Side-chain replacements in a minibinder against an NlpC/P60 domain-containing protein

The target is an NlpC/P60 domain-containing protein from unclassified Hyphomicrobiales.

Target sequence: MWGGRSAFGLDCSGLVQTALAACGIAAPRDSDQQESALGTALPLDARLRRGDLLFWAGHVGIVEDEATLLHANAFAMEVAREPLPRALARIAEKTPLRSIKRLGI

Starting binder sequence: SKELKKLAKKYAKKIEKEENLDKAVNLVKRFMKEAKKIASKKEREGVAGIAILALYRVFILKQ

Structure prediction before any mutation:
């Protein structure tokens, strides 16, 4: 959720709450609880699986499957699918992976 | 930004009804392109996060 911090001033509303509700994750009413409710932080060496959220400075992604990362680049304001190992290596050249979060089990 | 909230709500409604991942990704790409025109540099990371979370429903949930 660090990637959504300025949008969370916006998103006591809209898209994030809709996405969380669709996942069966109850969104807390106050914004402080929304960030903590975005799943469980995993160790950075965890085995990735579909639905895991990856956060970097200026990048955020979701694992589509073991081979594919769907990610957004805040510098270019672009969304792309990319082979997961290639994306991890390419982004690591610029900035380290900060966190992995796994939403609702 | 008030304009950004309106844009996000617009796309949330469109994506909410979308069951095809490729079509949902295209909607998110359009959202990012429109948001680029109005989001400040400080807001871009949050917008990127919103875009990715919007896709969560489509390809993470059963059905």
């Amino acid at each position: 959720m660090w990637g959504g911090r300025s949008a969370f001033g916006l998103d006591c509303s809209g898209l994030v709450q809709t996405a969380l509700a669709a996942c069966g994750i109850a969104a807390p009413r106050d914004s402080d609880q929304q960030e903590s409710a975005l799943g469980t932080a995993l160790p950075l060496d965890a085995r990735l699986r579909r639905g895991d959220l990856l956060f970097w400075a200026g990048h955020v992604g979701i694992v589509e499957d073991e081979a594919t990362l769907l990610h957004a680049n805040a510098f270019a304001m672009e969304v792309a699918r990319e082979p997961l190992p290639r994306a991890l290596a390419r982004i690591a050249e610029k900035t380290p992976l900060r966190s992995i979060k796994r939403l609702g089990i | 930004s008030k304009e950004l909230k309106k844009l996000a709500k617009k796309y949330a409604k469109k994506i909410e009804k979308e069951e095809n991942l490729d079509k949902a990704v295209n909607l998110v790409k359009r959202f990012m392109k429109e948001a680029k025109k109005i989001a400040s540099k400080k807001e871009r990371e949050g917008v990127a996060g919103i875009a990715i979370l919007a896709l969560y429903r489509v390809f993470i949930l059963k059905q």

All structures and binding outcomes here are computed predictions, and none comes from an experiment.

The first variant makes the binder replacements L55F+F59I. Leu55 rests against target Leu70, and Phe59 against target Arg50, Ile62 and Glu64. The variant is predicted to bind far worse than the starting design, which remains the working design. It cannot be placed reliably on the target. A ring at 55 may crowd the interface, but the two effects are not separated.

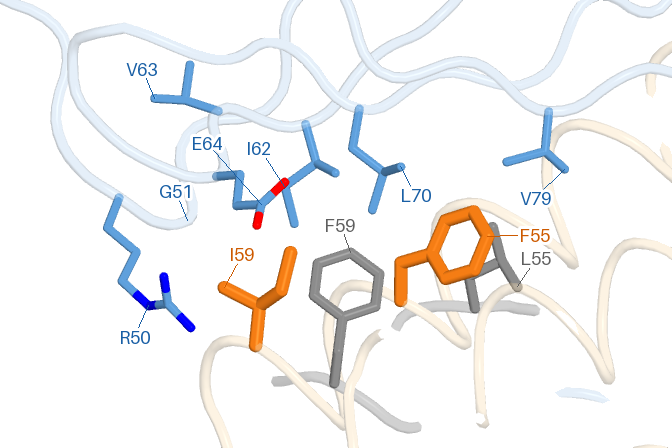
L55F+F59I is shown near target Arg50, Ile62 and Leu70, with old side chains gray, new ones orange and target residues blue. Here and below, any dashes link polar atoms that lie close in one sampled model; the text goes by what most predictions agree on, which may be fewer bonds.

E16R+F59S alters binder Glu16, which has no lasting target contact, and again removes the Phe59 ring. Computed binding is essentially unchanged, and the working design stays. Arg16 also makes no lasting contact, while Ser59 forms a backbone hydrogen bond with target Arg50. The binder moves and brings its Leu53 against target Phe8 and Leu20, possibly offsetting the lost ring.

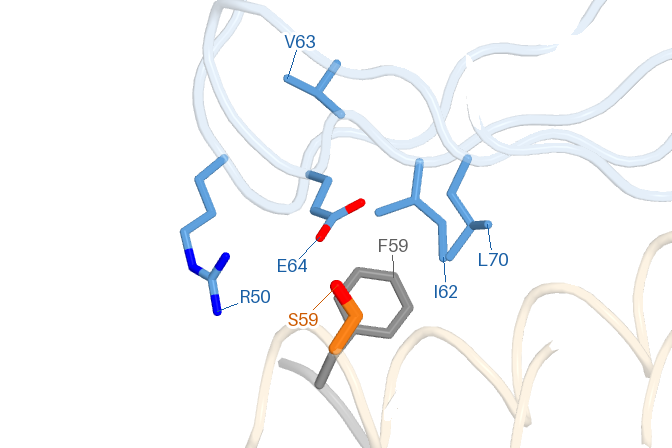
F59S is shown with target Arg50, Ile62 and Glu64.

G49I+I52M+F59I changes three residues of the binder's third helix. Gly49 only grazes target Val60, Ile52 lies against target Val60, Gly61, Ile62, His71 and Ala72, and Phe59 sits as before. The combination is predicted to bind better and becomes the working design. Ile49 reaches target Ala19, Phe55 and Val60, Met52 trades target Ala72 for Val79, and Ile59 keeps target Arg50 and Ile62. Filling nonpolar space beside the former glycine plausibly helps, although no replacement is tested alone.

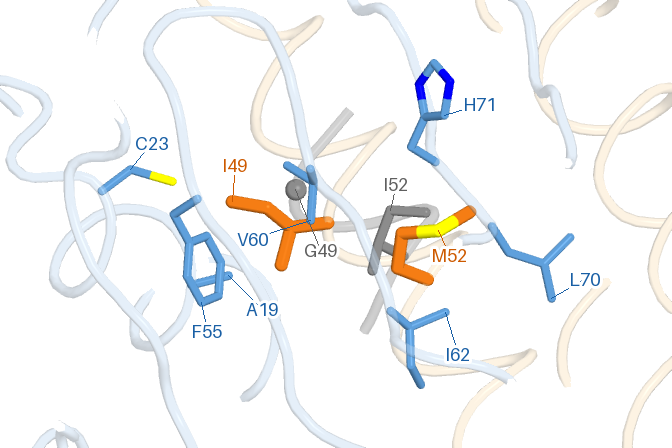
G49I and I52M are shown with target Ala19, Phe55, Val60 and His71.

In E16D+D22W+R57E, binder Glu16 starts without a stable contact, Asp22 forms a salt bridge with target Arg81, and Arg57 leans on target Phe8. Computed binding goes down sharply, and the variant is dropped. No dependable bound structure emerges. Tryptophan cannot preserve the salt bridge and glutamate reverses the charge beside target Phe8, so either could contribute.

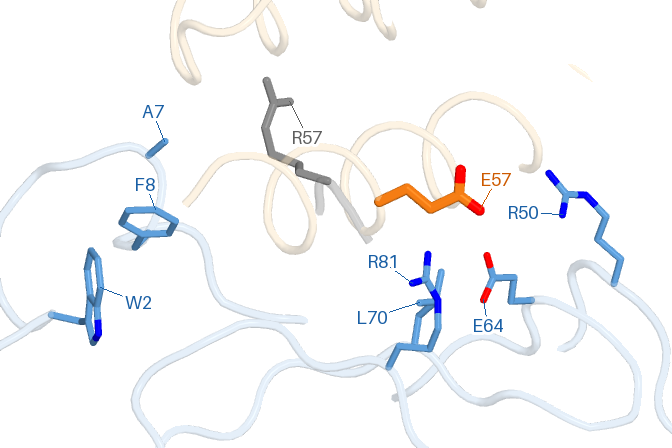
R57E is shown with target Trp2, Ala7 and Phe8.

K29T+G46K replaces binder Lys29, which lies against target Val79, and Gly46, which brushes target Leu20. The pair is predicted to stabilize the complex and joins the working design. Thr29 keeps only marginal contact with target Val79, whereas Lys46 meets target Cys23. The binder settles differently, with its Met32 and Met52 touching target Ala72 and its Glu45 forming a salt bridge with target Arg98. The gain may come from this overall fit as much as from either new side chain.

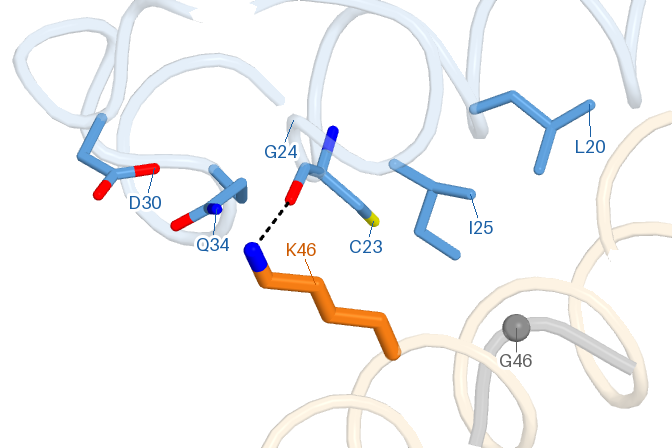
G46K is shown with target Leu20, Cys23 and Ile25.

I15F+Y56W+I60Y introduces larger aromatic side chains. Binder Ile15 has no persistent target contact, Tyr56 lies against target Gly51, Ile62 and Leu103, and Ile60 makes a backbone hydrogen bond with target Arg50. This variant is predicted to bind worse and is set aside. Trp56 touches the same residues as tyrosine, and neither Phe15 nor Tyr60 holds a contact. The extra bulk appears to add little, while the hydrogen bond at 60 and the salt bridge to target Arg98 disappear.

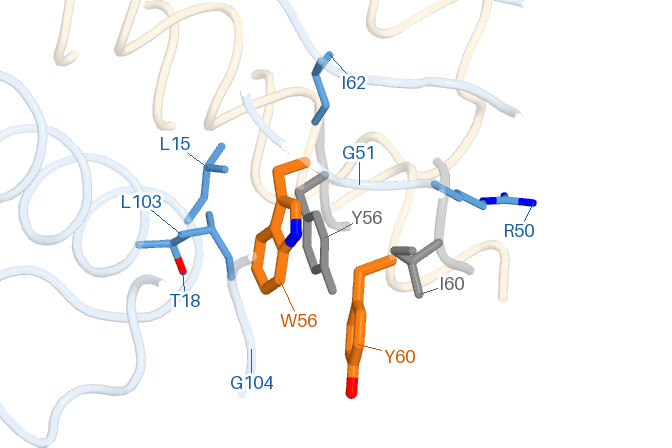
Y56W and I60Y are shown with target Arg50, Gly51, Ile62 and Leu103.

A12D+L21F acts on binder Ala12, which touches target Val16, and Leu21, which touches target Glu64 and Leu70. The replacements are predicted to destabilize the complex greatly and are not kept. Phe21 retains both partners, but Asp12 loses target Val16, and the binder moves, separating its Ile49 from target Phe55. A carboxylate is probably a poor match for the nonpolar valine, though the ring at 21 may share responsibility.

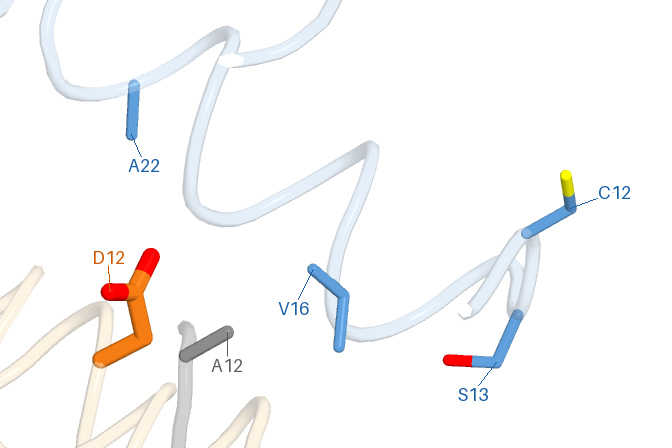
A12D is shown with target Cys12, Ser13 and Val16.

K9M+M52E+I60R replaces binder Lys9, which skims target Gln17, Met52, which spans target Val60 to Ile62, His71, Ala72 and Val79, and Ile60, hydrogen-bonded to target Arg50. Computed binding goes down, so the working design stands. Met9 holds no contact, and Arg60 hydrogen-bonds to the backbone of target Gly104. Glu52 keeps only target His71 and Ala72, with a hydrogen bond to the latter's backbone. These polar contacts probably do not repay the nonpolar ones that methionine supplied.

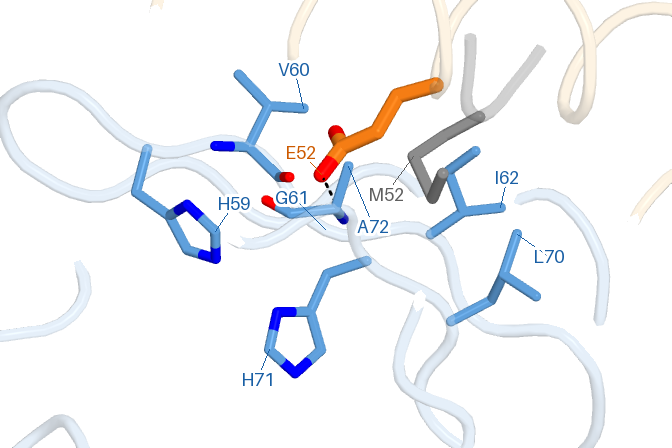
M52E is shown with target Val60, Ile62, His71 and Ala72.

I59M+I60T changes neighbors that each make a backbone hydrogen bond with target Arg50, with binder Ile59 also resting against target Arg50, Ile62 and Glu64. The variant is predicted to bind worse and is discarded. Met59 keeps those contacts and adds target Val63, but Thr60 loses its hydrogen bond and merely grazes target Cys23. Binder Met52 and Leu53 leave target Ala72 and Leu38, respectively, suggesting that a local gain is outweighed elsewhere.

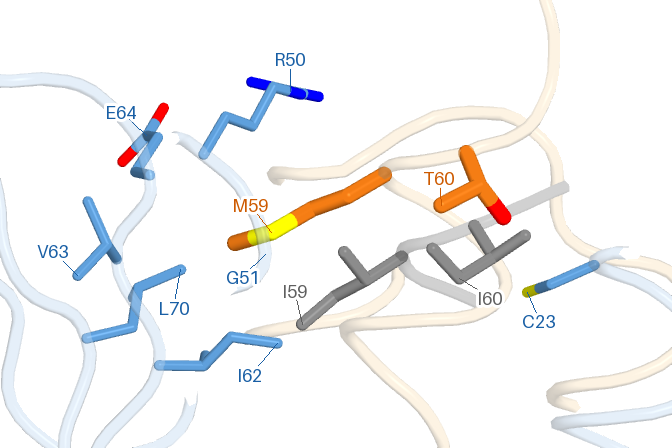
I59M and I60T are shown with target Arg50, Ile62, Val63 and Glu64.

K46I+M52L+I60V removes binder Lys46 from target Cys23, Met52 from the patch around target Val60 and His71, and Ile60 from target Arg50. A large drop in computed binding follows, and the variant is not adopted. The binder repositions, with Ile46 against target Phe8 and Cys12 and Val60 only brushing target Arg50 and Gly51. Leu52 misses target His71 and Val79, perhaps because it lacks methionine's reach.

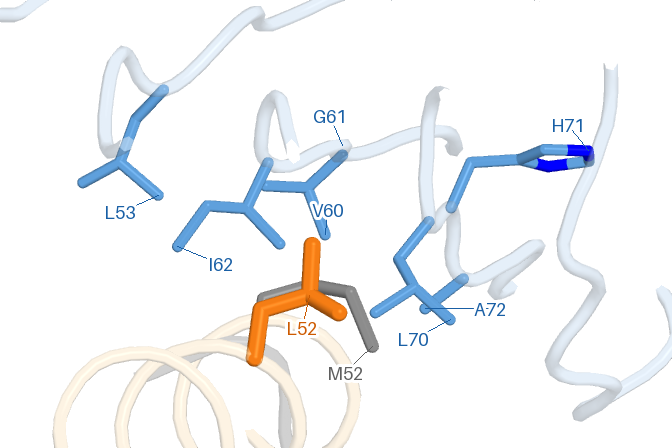
M52L is shown with target Val60, Ile62, His71 and Ala72.

T29K+M52L exchanges binder Thr29, at the edge of target Val79, for the original lysine, and again replaces Met52 on its broad patch. It is predicted to bind much worse, leaving the working design intact. Lys29 regains target Val79, while Leu52 picks up target Leu70 but loses Ala72 and Val79. Both leucine variants displace the binder and part its Ala48 from target Val60. This suggests that an unbranched, flexible chain fits better at 52, although neither variant isolates it.

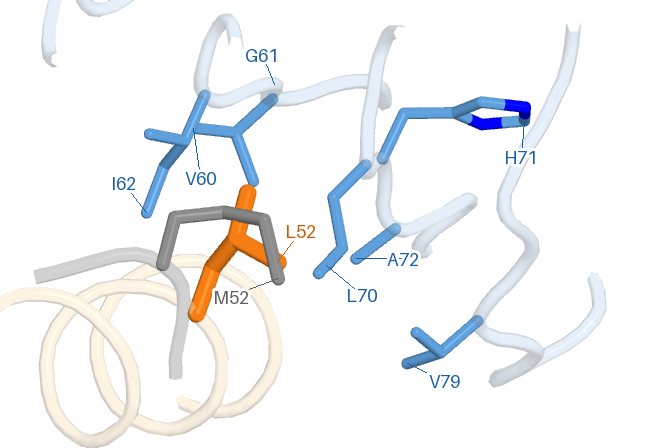
M52L is shown with target Val60, Leu70, His71 and Val79.

K2N+K5E replaces two lysines in the binder's first helix, neither in sustained contact with the target. Computed binding goes up, and both replacements enter the working design. Asn2 remains free of the target, and Glu5 touches target Ala26. This small contact hardly explains the gain. Reduced positive charge near the helix's amino terminus may stabilize the binder itself.

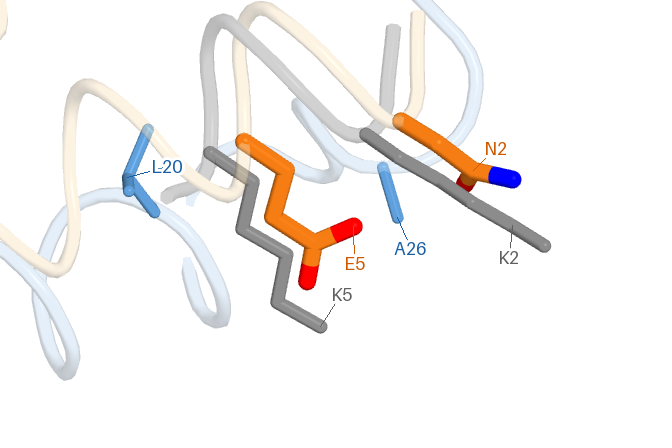
K2N and K5E are shown with target Leu20 and Ala26.

V28H+I50A+A54E affects binder Val28, just within reach of target Val79, Ile50, which lies against target Val16 and Leu20, and Ala54, which grazes target Leu15 and Val16. The set is predicted to destabilize the complex severely and is rejected. Its position on the target is uncertain. Shrinking residue 50 and charging residue 54 would both be expected to suit this nonpolar target helix poorly.

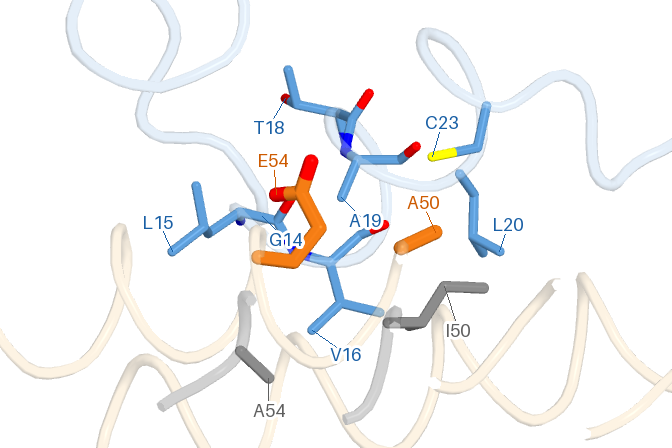
I50A and A54E are overlaid on the earlier design's pose beside target Leu15, Val16 and Leu20.

V25M+L53W enlarges binder Val25, which touches target Leu70, and binder Leu53, which touches target Phe8, Ala19 and Leu38. The result is predicted to bind far worse and is not carried forward. Met25 extends to target Val79, Ala80 and Arg81. Trp53 keeps target Leu38 but exchanges Phe8 and Ala19 for target Leu53 and Leu103, and binder Lys36 loses its hydrogen bond to the backbone of target Ala76. The larger side chains may disturb the fit despite reaching new partners.

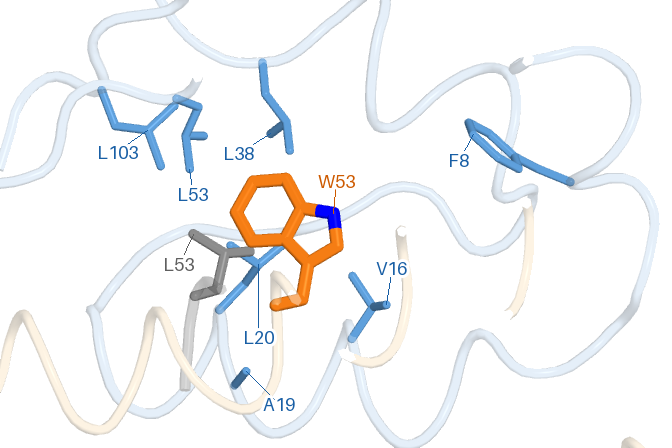
L53W is shown with target Phe8, Ala19, Leu38 and Leu103.

E5W+V28F+E45Y puts rings in place of binder Glu5, Val28 and Glu45, which touch target Ala26, Val79 (faintly) and Gly58, respectively. Computed binding goes down steeply, and the working design is retained. No trustworthy placement is obtained, so contacts cannot identify the cause, although crowding is plausible.

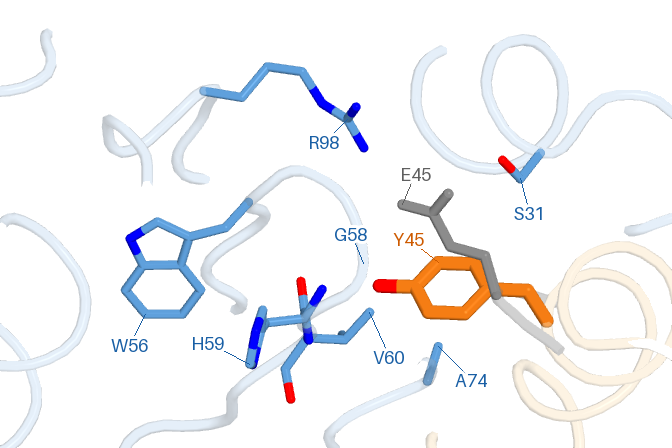
E45Y is overlaid on the earlier design's pose near target Trp56, Gly58 and Arg98.

K36Y+L53Q+I60M replaces binder Lys36, which touches target Met77 and hydrogen-bonds to the Ala76 backbone, Leu53, set among target Phe8, Ala19 and Leu38, and Ile60, now loosely beside target Arg50 and Gly51. The variant is predicted to bind much worse and is dropped. Tyr36 touches target Ala74 and Met77 without the hydrogen bond, and Met60 meets target Arg50. In the rearranged complex, Gln53 hydrogen-bonds to target Ser6 and touches target Leu10 and Leu15. As with tryptophan, leucine's site may be poorly filled.

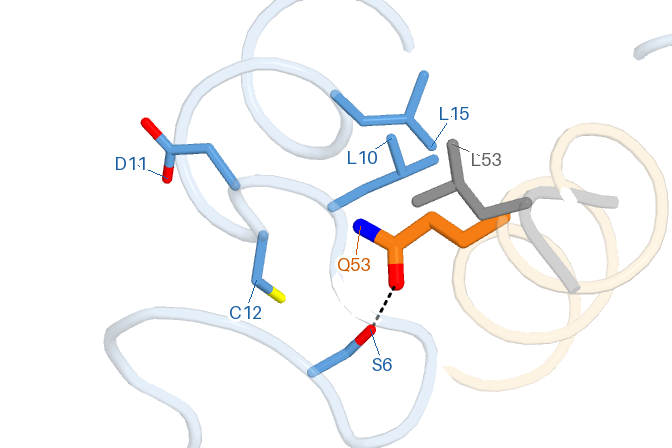
L53Q is shown with target Ser6, Leu10 and Leu15, with the old binder overlaid on the new pose.

The best design overall carries K2N+K5E+K29T+G46K+G49I+I52M+F59I. It is predicted to bind far better than the starting design, and its interface is modelled with confidence.

Final binder sequence: SNELEKLAKKYAKKIEKEENLDKAVNLVTRFMKEAKKIASKKEREKVAIIAMLALYRVIILKQ

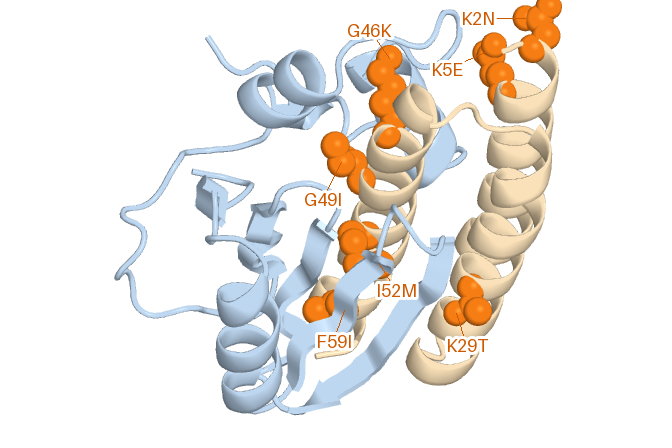
The whole final complex shows the target pale blue, the binder pale orange and the side chains that differ from the start as orange spheres.

The predictions favor a largely nonpolar third helix on the binder. Ile49 covers target Phe55 and Val60, Ile50 meets Val16 and Leu20, flexible Met52 spans the patch from Val60 to Val79, and Leu53 fits among Phe8, Ala19 and Leu38. Binder Tyr56 and Ile59 continue along target Ile62, though position 59 appears tolerant. Around this core, the favored design keeps binder Ala12 against target Val16, Leu21 and Val25 against target Leu70, and Met32 against target Met77. Its polar anchors are binder Asp22, paired with target Arg81, and Lys36 and Arg44, hydrogen-bonded to the backbone of target Ala76 and Phe75. The salt bridge to target Arg98 is absent from the final complex and seems dispensable.

Because replacements come in groups, the cautions are provisional. The predictions disfavor acidic residues at binder positions 12, 52 and 54, leucine at 52, alanine at 50, tryptophan or glutamine at 53, and large rings at 22, 28, 45 and 55. They favor moderately sized nonpolar side chains that fill open space while preserving the surrounding contacts.